# Minibinder variants against a bacterial LysM domain-containing protein

A tryptophan set in a loop was the landmark of the binding site on the target, a bacterial LysM domain-containing protein. Structures and outcomes alike came from computation, so the effects reported here are plausible predictions that have not been checked by experiment.

Target sequence: MIQEYQTKEAELQAKIQDVQKVVDGLNADVKDLQGKIDAVSKELEDCQATLEKISKYVVKPGDWLSKLAEYDEVYGHGNYRRWKEIYKANTDLIKNPDLILPGWELKIPRP

Starting binder, 68 residues: SEEDFRRFMRRVDAMADRMRRELDGDAEADGEGSEEEEDEEEYRINGIIQQAVGREYLRFLEEMRRRQ

The binder's helix 2 lay against that tryptophan, target W64, and reached target Y80, R81 and W83. Both binder helices met a second target loop, which presented polar N96 and D98 beside hydrophobic L99 and L101. Each variant was made from the best binder so far, called the baseline, and compared with it. Residues belong to the binder unless marked as the target's.

## The loops around target W64 and D98

E36Q/E40A/Q50L altered helix 2. Both glutamates grazed target Y80, while Q50 lay against target W64, D98 and I100 and hydrogen-bonded to that aspartate's backbone. The variant scored far below the baseline. It could not be placed reliably on the target. Leucine cannot make the glutamine's hydrogen bond, but the three mutations were not tested separately.

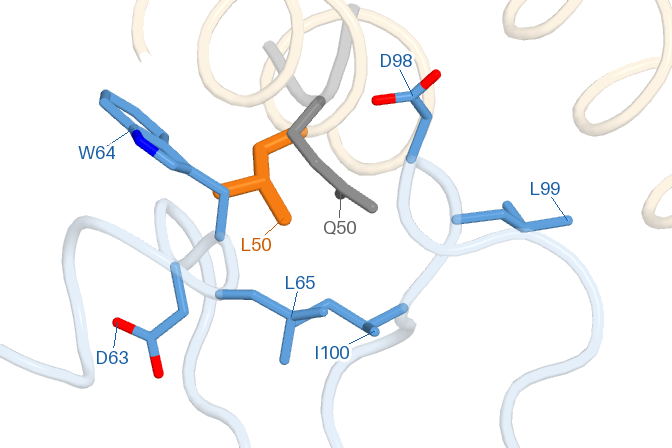
Q50L overlaid on the baseline pose, with the old side chain gray, the new one orange, and target residues including W64, D98 and I100 blue. Each close-up shows one of several predicted models, with close polar atoms joined by dashes; the description keeps to bonds found in a majority of the models.

V12Y enlarged a helix 1 valine that rested on target L99. Predicted binding was much weaker, and no dependable complex emerged. The aromatic ring was probably too bulky for the space.

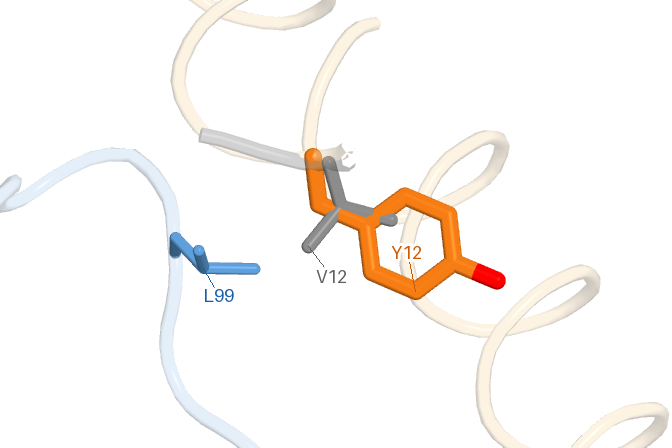
V12Y beside target L99.

D17R reversed the charge of a helix 1 residue that hydrogen-bonded to target N96. Predicted affinity increased, and the variant became the baseline. Arginine packed against the same asparagine, while F8 lost contact with target L101. Replacing an acid may have suited a loop that carries its own aspartate, although the contacts did not establish this.

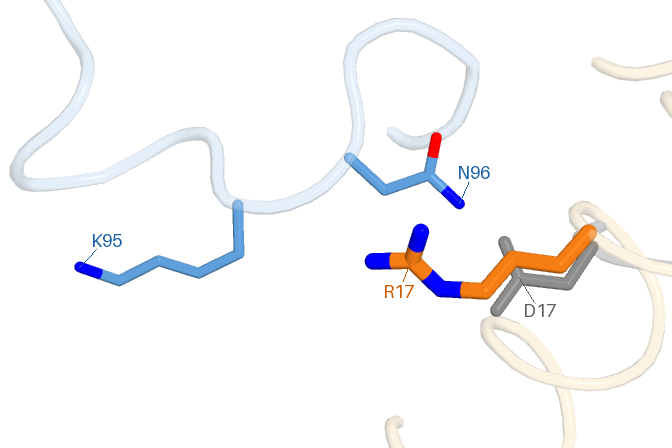
D17R with target K95 and N96.

E36D/I49M/V53E shortened a peripheral glutamate and replaced I49 and V53, which touched target D98 and L99, respectively. The combination was expected to hurt badly, and its binding mode was uncertain. A charge against the target leucine was a plausible cause, though V53E was not isolated.

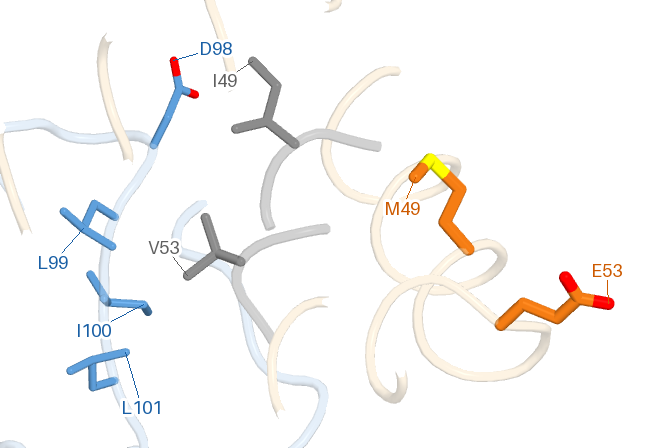
V53E and I49M overlaid on the baseline pose, with target D98, L99, I100 and L101.

R20E replaced the helix 1 arginine that formed a salt bridge with target D98. Predicted affinity decreased sharply, leaving no credible docked arrangement. An attractive charge pair had probably become a repulsive one.

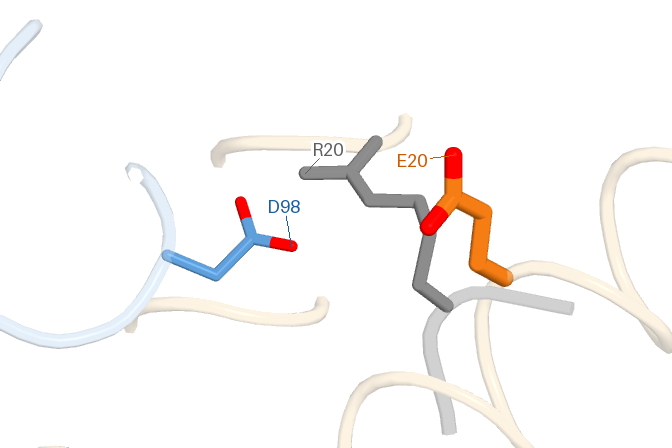
R20E facing target D98.

R20K/N46I/Q50Y changed that arginine and two helix 2 residues lying on target W64. In this baseline, N46 hydrogen-bonded to target D98, and Q50 to the backbone of target I100. The variant scored far below the baseline and had no well-defined position on the target. Lysine kept the charge, so its shorter reach or the loss of either amide could have been responsible.

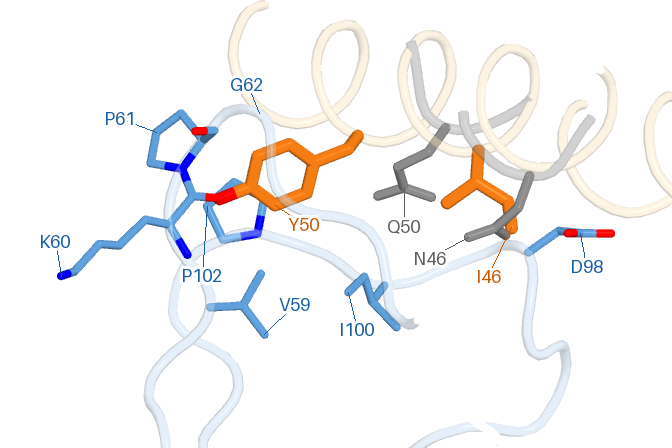
Q50Y and N46I overlaid on the baseline pose, near target residues including G62, D98 and I100.

## The binder's periphery and the target's hydrophobic patch

D26E/D30A/L58E altered three helical positions, none in sustained contact with the target. Predicted binding was stronger, and all three mutations were carried forward. The new residues made no lasting target contacts either, so the interface did not explain the gain. Glutamate and alanine favor helices more than aspartate does, which may have steadied helix 1.

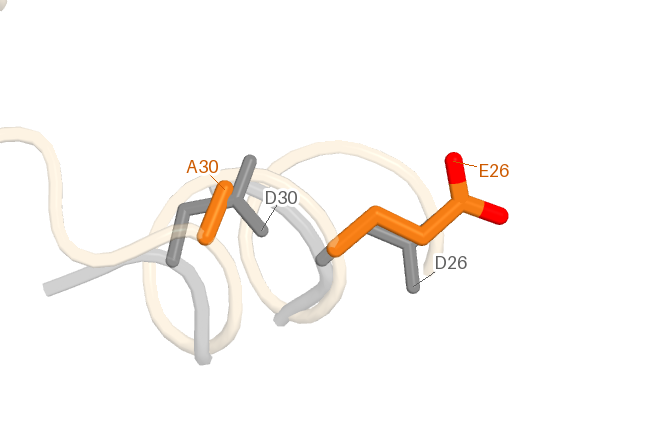
D26E and D30A, with no target residue near enough to be drawn.

F5Y/M9K/R20L affected helix 1, where F5 touched target L101, M9 covered target L99, L101 and W104, and R20 paired with target D98. Predicted affinity decreased greatly. No reliable complex was obtained, perhaps because the variant both put a charge on a hydrophobic patch and removed a salt bridge.

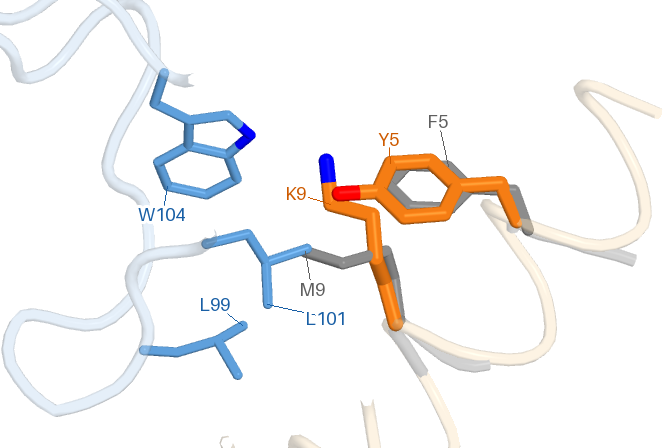
M9K and F5Y overlaid on the baseline pose, with target L99, L101 and W104.

## The middle of helix 2

N46Q added a methylene to an asparagine that, in this baseline, touched target W64 and hydrogen-bonded to target S66 and D98. The variant scored far above the baseline and replaced it. Glutamine kept the tryptophan contact, gave up the aspartate bond, and bonded to both the backbone and side chain of target S66. Nearby, Y43 gained a backbone hydrogen bond with target W64. The longer amide probably seated the helix better, even though E42 came close to the like-charged target D98 and Q50 lost contact with target I100.

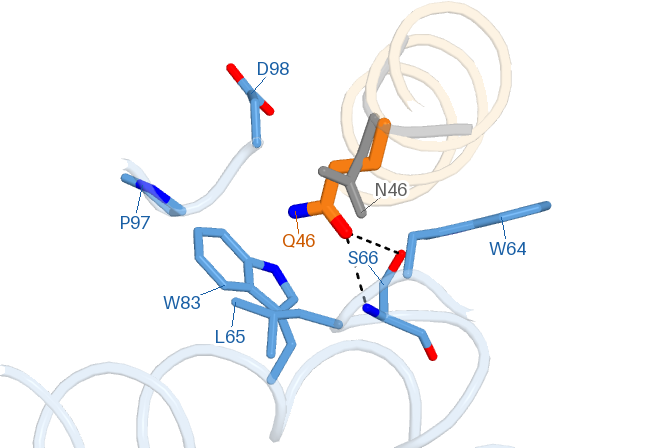
N46Q among target W64, S66, W83 and D98.

G47V introduced a branched side chain where glycine only brushed target W64. It was expected to hurt substantially. Valine packed against the ring, but Y43 lost its backbone hydrogen bond with target W64 and its contact with target K67. The added bulk probably prevented the helix from approaching as closely.

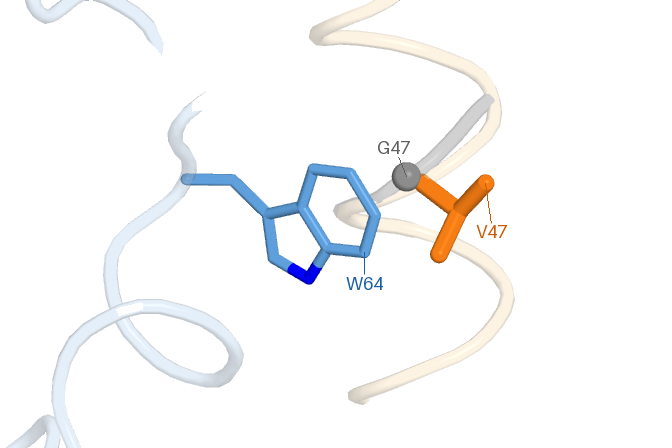
G47V next to target W64.

I49N put an amide in place of the isoleucine resting on target D98. Predicted binding was weaker. Asparagine kept the contact and added a hydrogen bond to the aspartate, which may not have repaid the loss of nonpolar bulk and helix propensity.

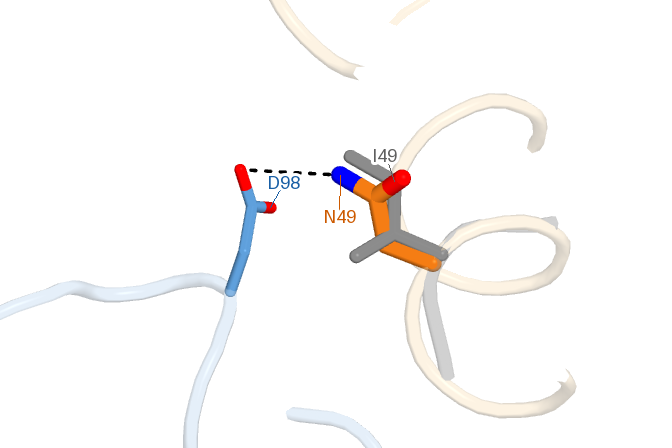
I49N with target D98.

R20Y/Y43W/Q50V replaced the salt-bridge partner of target D98, the tyrosine spanning target W64, S66, K67 and Y80, and the glutamine against target G62 and W64. Predicted affinity decreased steeply, and the bound geometry was unresolved. Any of the three could have contributed, although the result matched the other variants that changed R20.

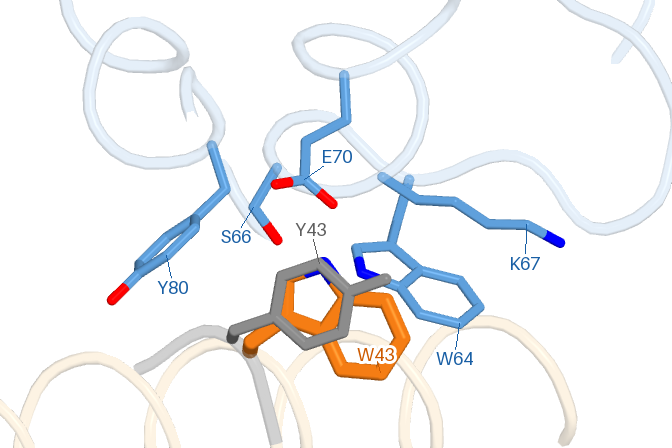
Y43W among target W64, S66, K67, E70 and Y80.

## Flanking positions on both helices

A16H enlarged a helix 1 alanine that lightly touched target N96 and D98. The variant scored far below the baseline. Histidine hydrogen-bonded to both residues and reached target L99, but M9 lost its hold on target L99, L101 and W104. The larger side chain seemed to lever helix 1 off the hydrophobic patch.

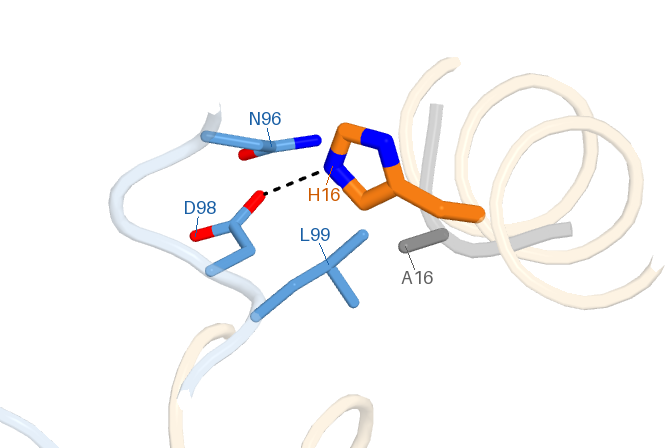
A16H with target N96, D98 and L99.

S34D/E36D/I48T changed E36, which skimmed target Y80 and R81, along with a loop serine and a helix 2 isoleucine that lacked stable target contacts. Predicted affinity was essentially unchanged, and the baseline was kept. D36 formed a salt bridge with target R81 and Q46 reached target W83, but such a peripheral charge pair may be worth little in water. The result also made E36D a less likely cause of the loss with E36D/I49M/V53E.

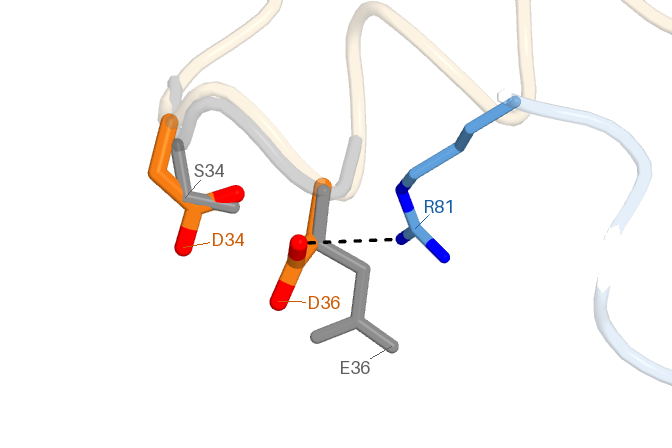
E36D and S34D, with target R81.

M9Y substituted an aromatic ring for the methionine on target L99, L101 and W104. It scored about level with the baseline and was not adopted. Tyrosine retained target L99 and W104 but not L101, while D13 gained contact with target L99. The ring apparently supplied comparable nonpolar packing.

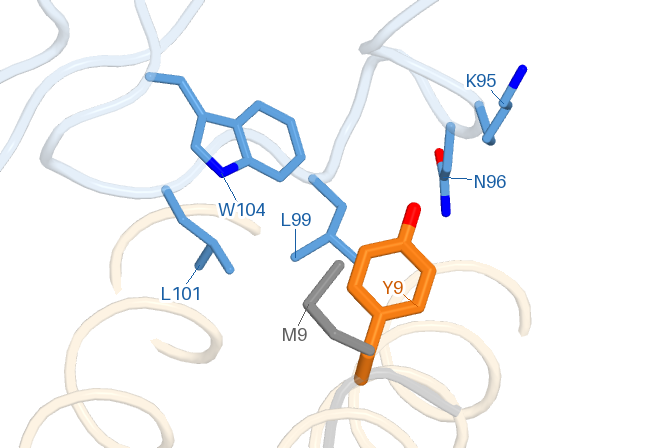
M9Y near target L99, L101 and W104.

I49K placed a positive charge where isoleucine lay against target D98. Predicted binding was far weaker, with no trustworthy placement of the binder. Taken with I49N, this suggested that the position needed nonpolar packing despite its acidic neighbor.

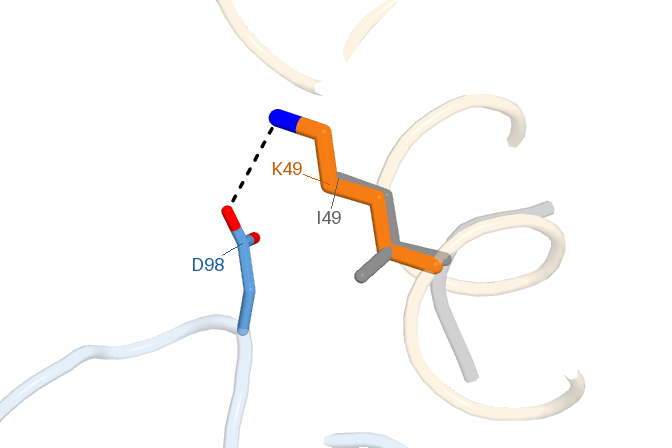
I49K beside target D98.

R6E reversed a helix 1 charge that had no persistent target partner. It was expected neither to help nor to hurt, and the baseline stood. Glutamate likewise stayed out of the interface, probably facing solvent.

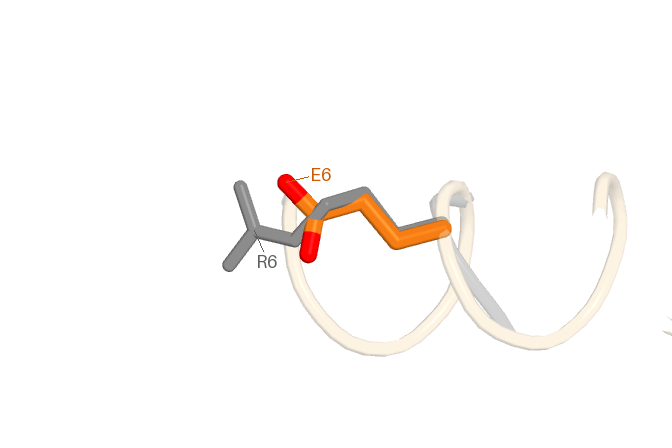
R6E, with no target residue within drawing range.

## The whole interface

The best design carried D17R/D26E/D30A/N46Q/L58E. It scored far above the starting binder, and its interface was modelled with confidence.

Final sequence: SEEDFRRFMRRVDAMARRMRRELDGEAEAAGEGSEEEEDEEEYRIQGIIQQAVGREYERFLEEMRRRQ

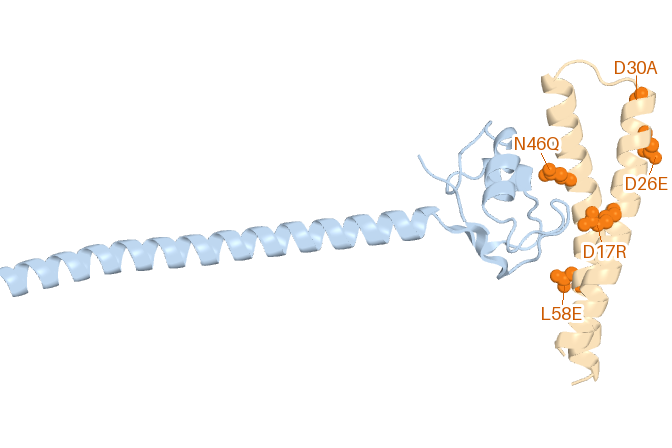
The final complex, with the target pale blue, the binder pale orange, and side chains that differ from the start shown as orange spheres.

Around target W64, the predictions favored glutamine at binder position 46 to reach target S66, and glycine at 47 to leave room for the ring. Y43 and Q50 completed this surface, although they were changed only in combinations. At target D98 and N96, they favored arginines at 20 and 17, respectively, with isoleucine at 49. The target's L99, L101 and W104 patch was covered by F5, V53, Y57 and either methionine or tyrosine at 9.

The predictions disfavored added bulk at 12, 16 and 47, an acid at 20, polar side chains at 49 and, less certainly, charges at 9 and 53. New hydrogen bonds alone were a poor guide, since those at 16 and 49 came with weaker predicted binding.